A nanobody against a phage associated protein from Neisseria

An aspartate in a helical turn of this Neisseria phage associated protein is surrounded by residues from two loops of the starting nanobody. Beside it lie strands bearing both aromatic and acidic side chains. All structures and binding effects here are computed estimates, unconfirmed by experiment.

Target sequence: MNTYQEGLNFDKTVDFFISFDEETEEYIVDIFNAQIADKDQAYIETFECENFEEALEAAQNYKLLIAA

Starting nanobody: EVQLVESGGGLVQPGGSLRLSCAASGFTFSSYAIAWFRQAPGKEREGVSGIRLNIGITYYADSVKGRFTISSDNAKNTVYLQMNSLRPEDTAVYYCARDTSRRGRVLDPENYAYWGKGTLVTVSS

Modelled complex:
């Protein structure tokens, strides 16, 4: 059974999606800019975590790097 | 071995419909993005529609939004492109592709390492 979760990070700057990759047995985190409606233009990055708790913590605490 | 086999192309009149299929094998289907690209004579290959299968998000080029629908049947390892309200400018060879590493924008052909041989769609009176 795949663990799947989506949401906003704590400061509400990104949408995140967590899924389980059966090929690598890792949790995949996909990050999108929450203020851009086109999901291809909104794409920021994808990264992997060994367990769900790490993936959720990384996603919820994600900080969108914005040039000032 | 990663394999992608397109089918469903043909000749159709303007305003008509076709459904393309992309049968995938040799990889974990739900782990990747799969997308349709097309290439008309004298033009560069362009993204048409795609899906990130791990999260179910679908993508469409502006030129096909509202006319084309991408879907998947995960039990059959198959992605479909339903093409409605076809126009002569949709004439092209349509390719199914799987992304290289699950990273990057879905409709950017530079992110794809595995390609089918293509299926021809001709929209003409």
């Amino acid at each position: 059974m795949n663990t799947y979760q989506e949401g906003l990070n704590f400061d509400k700057t990104v949408d995140f999606f967590i899924s389980f990759d059966e090929e690598t047995e890792e949790y995949i985190v996909d990050i999108f800019n929450a203020q851009i409606a086109d999901k291809d233009q909104a794409y920021i990055e994808t990264f992997e975590c060994e367990n769900f708790e790490e993936a959720l913590e990384a996603a919820q605490n994600y900080k969108l790097l914005i040039a000032a | 071995e990663v394999q992608l086999v397109e089918s469903g192309g043909g000749l159709v009149q303007p305003g008509g419909s076709l459904r393309l299929s992309c049968a995938a094998s040799g990889f974990t289907f739900s782990s990747y993005a799969i997308a349709w690209f097309r290439q008309a004579p004298g033009k560069e290959r362009e993204g048409v529609s795609g899906i990130r299968l791990n999260i179910g998000i679908t993508y469409y080029a502006d030129s096909v939004k509202g006319r084309f629908t991408i879907s998947s049947d995960n039990a059959k390892n198959t992605v479909y492109l339903q093409m409605n309200s076809l126009r002569p400018e949709d004439t092209a060879v349509y390719y199914c592709a799987r992304d290289t590493s699950r990273r990057g924008r879905v409709l950017d052909p530079e992110n794809y390492a595995y390609w089918g041989k293509g299926t021809l769609v001709t929209v003409s009176s």

Numbering is sequential along each chain and follows no antibody scheme. That aspartate, target Asp40, meets the binder's CDR2 and CDR3 loops, while CDR1 reaches target Asp21 and Glu23. Mutations are always in the binder, and each variant is built from and compared with the reference, the best design so far.

Phenylalanine 27 to glutamine, isoleucine 55 to threonine and glycine 104 to serine give the reference a large advantage in predicted binding. Binder Ile55 in CDR2 normally nestles against target Tyr4, Phe17, Asp30 and Phe32, a largely aromatic patch that may suit smaller, polar threonine poorly. The variant has no reliable pose, so its own contacts are unknown.

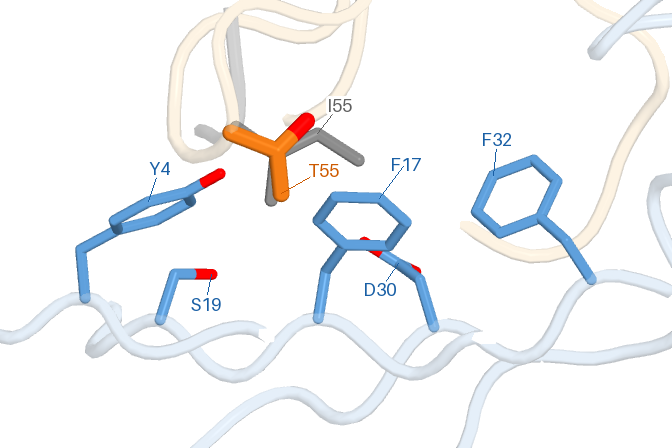
Isoleucine 55 to threonine near target Tyr4, Phe17 and Phe32, with old side chains gray, new ones orange and target residues blue. The close-ups each come from a single predicted structure, whose polar contacts are dashed; some don't hold up in repeat predictions, and the text doesn't count them.

Following serine 30 to asparagine, serine 101 to aspartate and leucine 107 to phenylalanine, the modelled complex is more stable, and this variant becomes the reference. Binder positions 30 and 101 make no lasting contact before or after, and 107 keeps its backbone hydrogen bond to target Asp40. Binder Arg103 even loses its packing against target Thr46, so the contacts leave the gain unexplained.

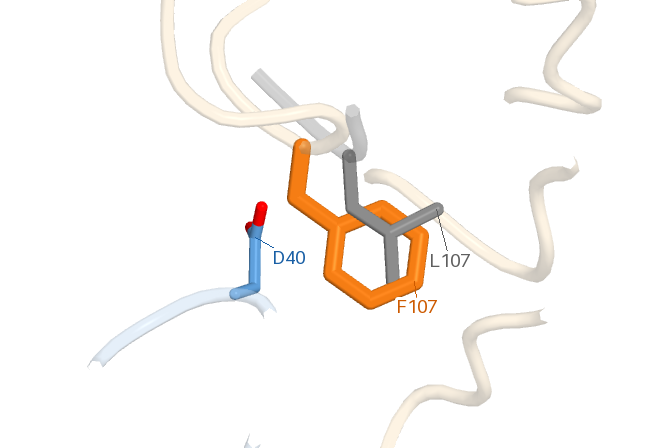
Leucine 107 to phenylalanine beside target Asp40.

With arginine 52 to tryptophan, asparagine 54 to glycine and arginine 103 to phenylalanine, predicted association deteriorates sharply, and the binder cannot be placed reliably. Binder Asn54 normally hydrogen-bonds to target Ser19 and Asp30, and Arg103 in CDR3 pairs with target Glu48. Neither replacement can reproduce that chemistry.

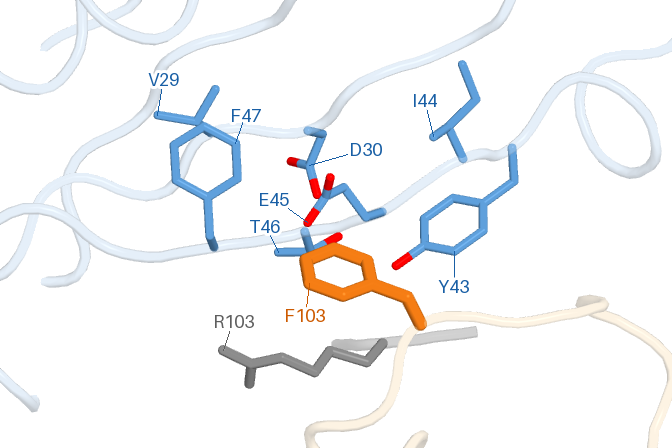
Arginine 103 to phenylalanine, overlaid on the reference pose near target Tyr43 and Thr46.

Serine 31 to alanine, alanine 33 to proline and aspartate 99 to glutamine give the variant the advantage in predicted binding, and all are carried forward. Binder position 31 trades a hydrogen bond to target Asp21 for packing against it, while binder Arg52 gains a salt bridge to target Asp30. Positions 33 and 99 have no steady contact, but proline may stiffen CDR1, and removing a negative charge may suit this acidic target.

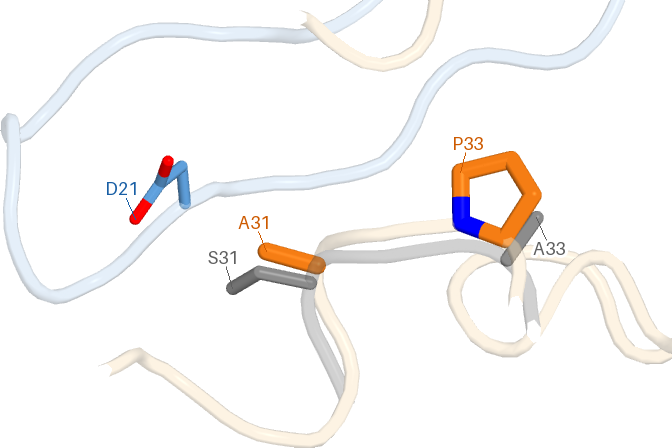
Serine 31 to alanine and alanine 33 to proline, with target Asp21.

After asparagine 30 to aspartate, arginine 52 to asparagine and phenylalanine 107 to leucine, the computed complex is less stable. Binder position 52 loses its salt bridge to target Asp30 and its packing against target Tyr43, probably because asparagine is short and neutral. Binder Asn54 also releases target Asp30, and binder Arg102 releases target Glu48. New contacts, including some at the target's amino terminus, apparently do not compensate.

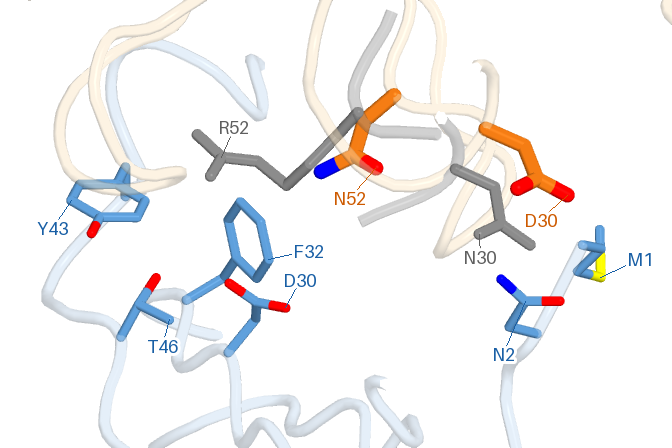
Arginine 52 to asparagine and asparagine 30 to aspartate, with target Met1, Asn2, Asp30 and Tyr43.

With arginine 52 to valine, glycine 104 to glutamine and arginine 105 to leucine, modelled association worsens greatly, leaving no trustworthy pose. Binder Arg105 ordinarily hydrogen-bonds to the backbone of target Asp40 and Gln41 and lies against Tyr43. Leucine could offer packing, but its side chain donates no hydrogen bonds.

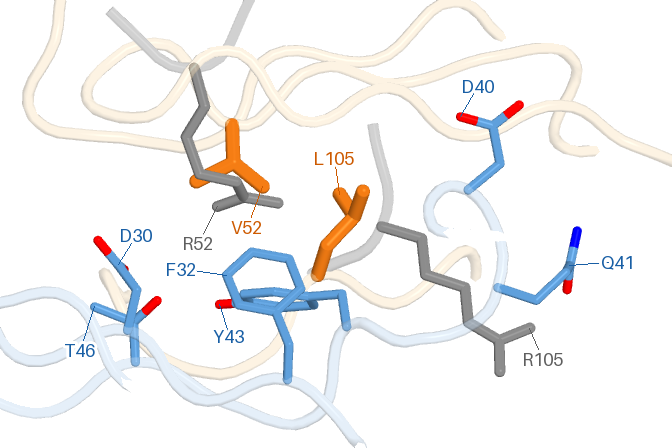
Arginine 105 to leucine and arginine 52 to valine, with target Asp30, Asp40, Gln41 and Tyr43.

Isoleucine 55 to leucine, tyrosine 59 to threonine and glycine 104 to aspartate leave the reference far ahead in predicted binding, with the variant's placement uncertain. The backbone of binder Gly104 normally hydrogen-bonds to target Tyr43. A side chain may crowd that close approach, and aspartate also brings negative charge to an acidic surface.

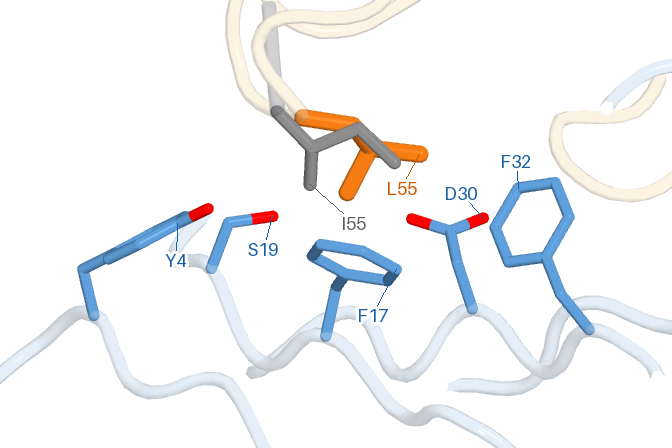
Isoleucine 55 to leucine, overlaid on the reference pose near target Tyr4, Phe17 and Phe32.

Following isoleucine 55 to glycine, tyrosine 59 to lysine and glycine 104 to leucine, the modelled complex is much less stable and has no dependable geometry. Glycine leaves nothing to cover the target's aromatic patch. Binder Tyr59 normally rests on target Lys39 and Asp40, and flexible lysine may be a poor substitute for its flat ring.

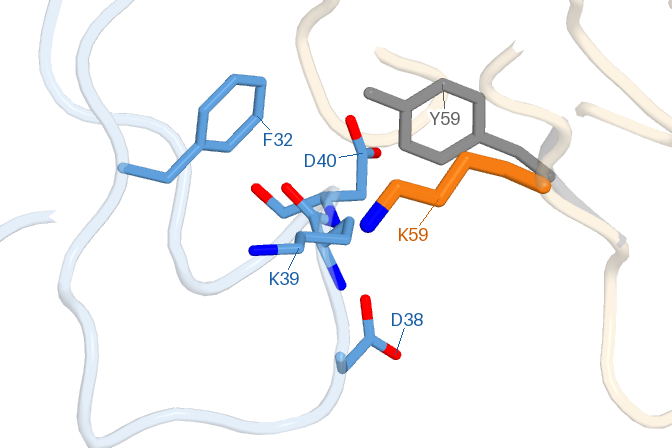
Tyrosine 59 to lysine, overlaid on the reference pose near target Lys39 and Asp40.

With tyrosine 59 to asparagine, arginine 102 to alanine and arginine 103 to tyrosine, computed association falls steeply, and no convincing pose emerges. In the reference, binder Arg102 bridges target Asp21 and Glu48 while lying across Ile28 and Thr46. Because binder Arg103 also pairs with Glu48, the variant removes both of that glutamate's positive partners.

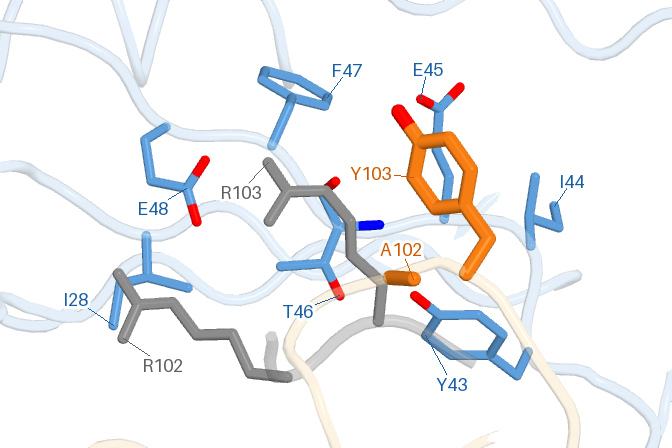
Arginine 103 to tyrosine and arginine 102 to alanine, overlaid on the reference pose near target Ile28, Thr46 and Glu48.

Asparagine 54 to tyrosine, isoleucine 55 to tyrosine and tyrosine 59 to histidine hand the reference a wide predicted advantage, and the variant finds no settled position. Adjacent bulky rings may not fit where compact binder Asn54 and Ile55 meet the target's strands.

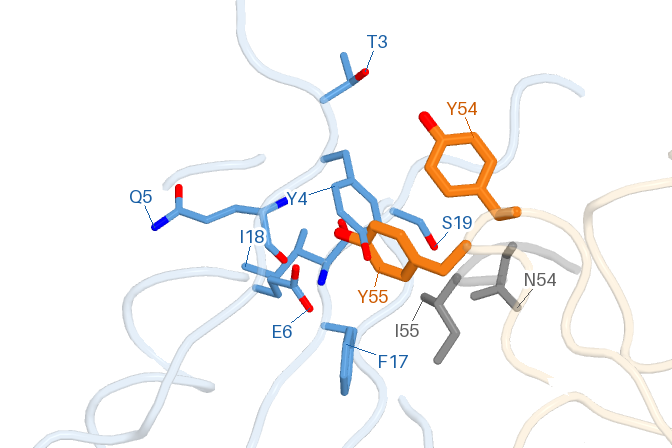
Isoleucine 55 and asparagine 54 to tyrosine, overlaid on the reference pose near target Tyr4, Phe17 and Ser19.

After arginine 52 to serine, asparagine 54 to threonine and arginine 105 to asparagine, the predicted complex is far less stable, its arrangement unresolved. The replacements are polar, yet probably lack the reach and charge that binder Arg52 brings to target Asp30 and binder Arg105 to the turn around target Asp40.

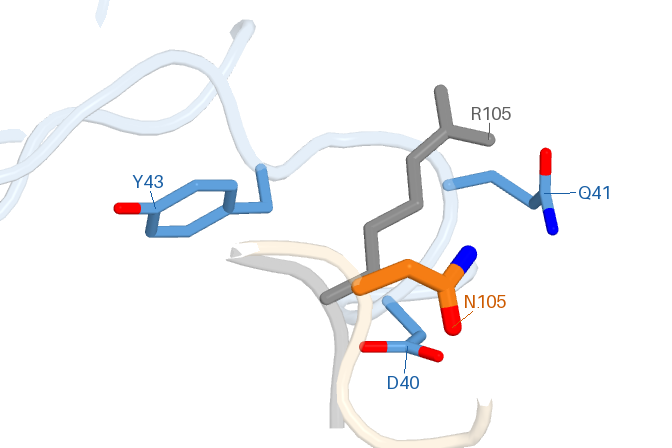
Arginine 105 to asparagine, overlaid on the reference pose near target Asp40, Gln41 and Tyr43.

With isoleucine 55 to leucine, arginine 102 to isoleucine and arginine 105 to methionine, predicted association drops severely, without a credible pose. Hydrophobic chains can mimic arginine's stem but not its charged tip, which at binder position 102 engages target Asp21 and Glu48. Leucine 55 again has company, so its own effect is unknown.

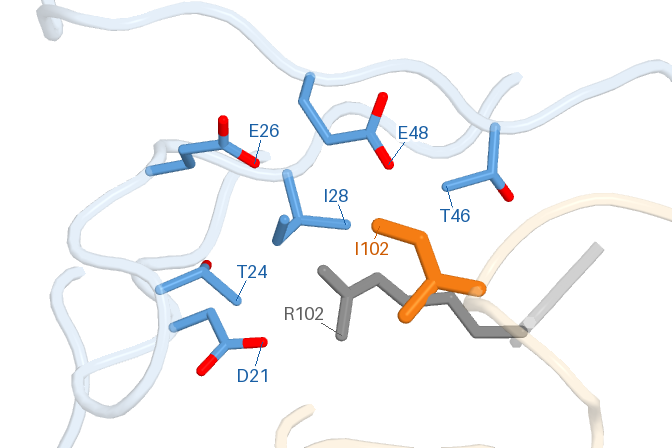
Arginine 102 to isoleucine near target Asp21, Ile28, Thr46 and Glu48.

Threonine 28 to isoleucine, glycine 104 to valine and phenylalanine 107 to asparagine strongly favor the reference in computed binding, and the variant cannot be positioned with confidence. Isoleucine lacks the hydroxyl that binder Thr28 offers target Glu23, and branched valine may obstruct the backbone's approach to target Tyr43.

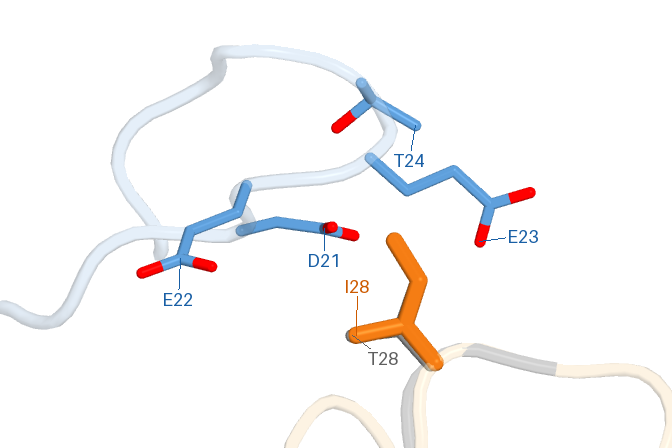
Threonine 28 to isoleucine, overlaid on the reference pose near target Asp21 and Glu23.

Following alanine 31 to serine, glutamine 99 to glutamate and threonine 100 to serine, the modelled complex is less stable. Binder Ser31 regains its hydrogen bond to target Asp21, and positions 99 and 100 remain out of steady contact, so the contacts do not explain the decline. Renewed negative charge at 99 may contribute.

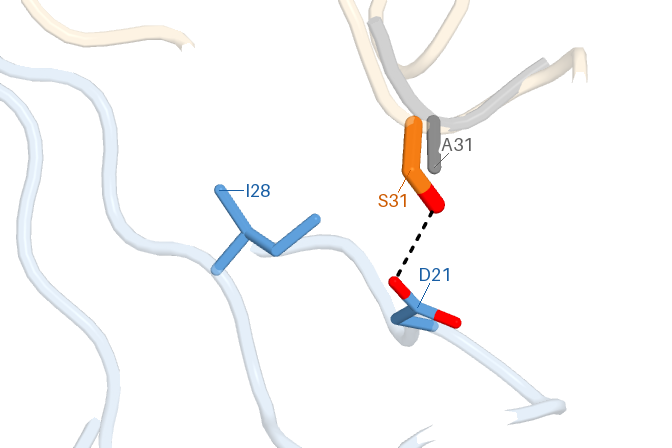
Alanine 31 to serine beside target Asp21 and Ile28.

With phenylalanine 27 to tyrosine, arginine 103 to serine and phenylalanine 107 to tryptophan, predicted association deteriorates greatly. Binder Ser103 keeps a hydrogen bond to the backbone of target Thr46 but loses the packing there and the salt bridge to target Glu48. Binder Arg52 loses its bridge to target Asp30, and binder Arg105 a hydrogen bond to target Gln41. These losses probably outweigh the new packing of binder Trp107 against target Asp40.

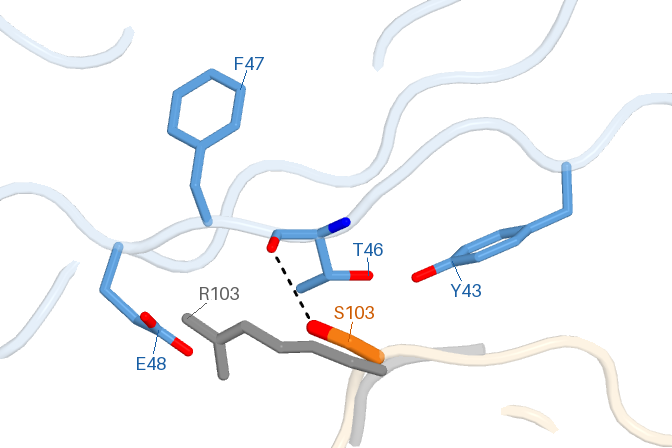
Arginine 103 to serine near target Thr46 and Glu48.

Arginine 52 to valine, asparagine 54 to tyrosine and arginine 105 to glutamine put the reference far ahead in modelled binding, leaving the variant's pose in doubt. Both binder side chains that bond to target Asp30 are replaced, and glutamine may be too short to stand in for binder Arg105.

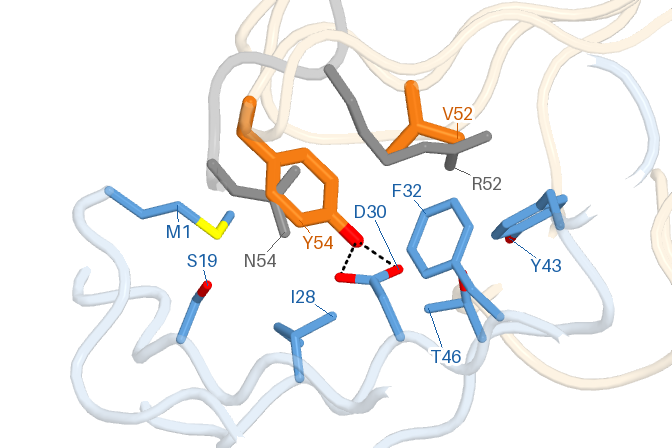
Asparagine 54 to tyrosine and arginine 52 to valine near target Ser19, Asp30 and Tyr43.

After isoleucine 55 to glutamine, arginine 102 to glutamate and glycine 104 to leucine, the computed complex is much less stable, with no reliable orientation. In the reference pose, glutamate would face target Asp21 and Glu48, presumably turning attraction into repulsion, while glutamine would bring a polar group to the aromatic patch.

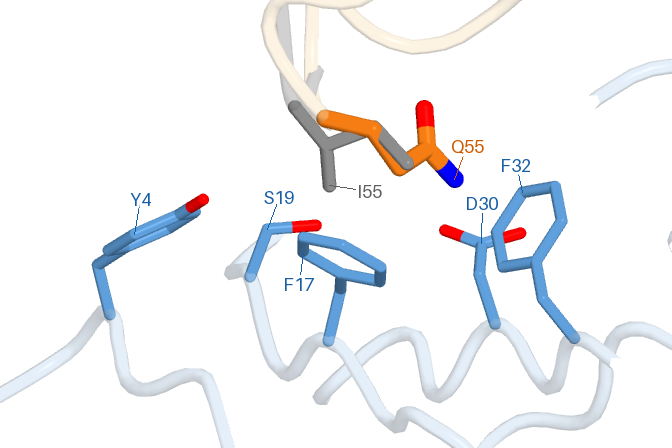
Isoleucine 55 to glutamine, overlaid on the reference pose near target Tyr4, Phe17 and Phe32.

With threonine 28 to phenylalanine, tyrosine 59 to tryptophan and arginine 102 to tyrosine, predicted association weakens drastically, and no secure pose remains. The rings add bulk but cannot reproduce binder Thr28's hydrogen bond to target Glu23 or binder Arg102's salt bridges.

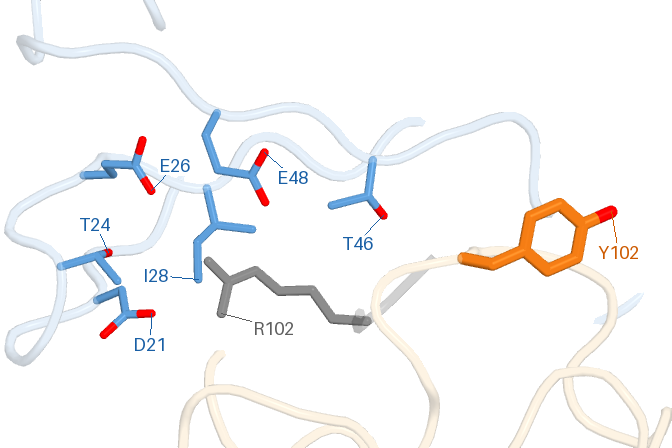
Arginine 102 to tyrosine, overlaid on the reference pose near target Asp21, Ile28 and Glu48.

The best design carries Asn30, Ala31, Pro33, Gln99, Asp101 and Phe107. It is predicted to bind far better than the start, with a confidently modelled interface.

Final nanobody: EVQLVESGGGLVQPGGSLRLSCAASGFTFNAYPIAWFRQAPGKEREGVSGIRLNIGITYYADSVKGRFTISSDNAKNTVYLQMNSLRPEDTAVYYCARQTDRRGRVFDPENYAYWGKGTLVTVSS

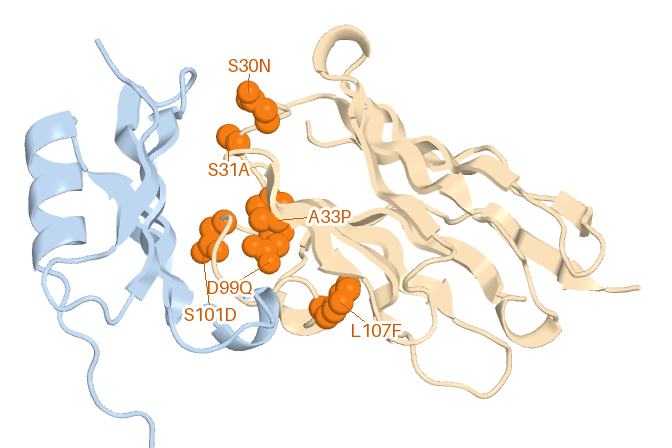
The final complex, target pale blue and binder pale orange, with side chains that differ from the start as orange spheres.

Because mutations came in groups, individual preferences remain inferences. The predictions favor binder arginines at 52, 102 and 103, facing target Asp30, Asp21 and Glu48, and another at 105 against target Asp40 and Gln41. They favor compact hydrogen-bonding side chains at binder positions 28 and 54, isoleucines at 55 and 57 over target Phe17 and Phe32, tyrosine at 59, and glycine at 104. Binder positions 106 and 107 hold target Asp40 through their backbone. The predictions discourage removing those arginines, reshaping CDR2's contact residues or adding a side chain at 104; the modelled gains come from the margins of the interface, with this core left intact.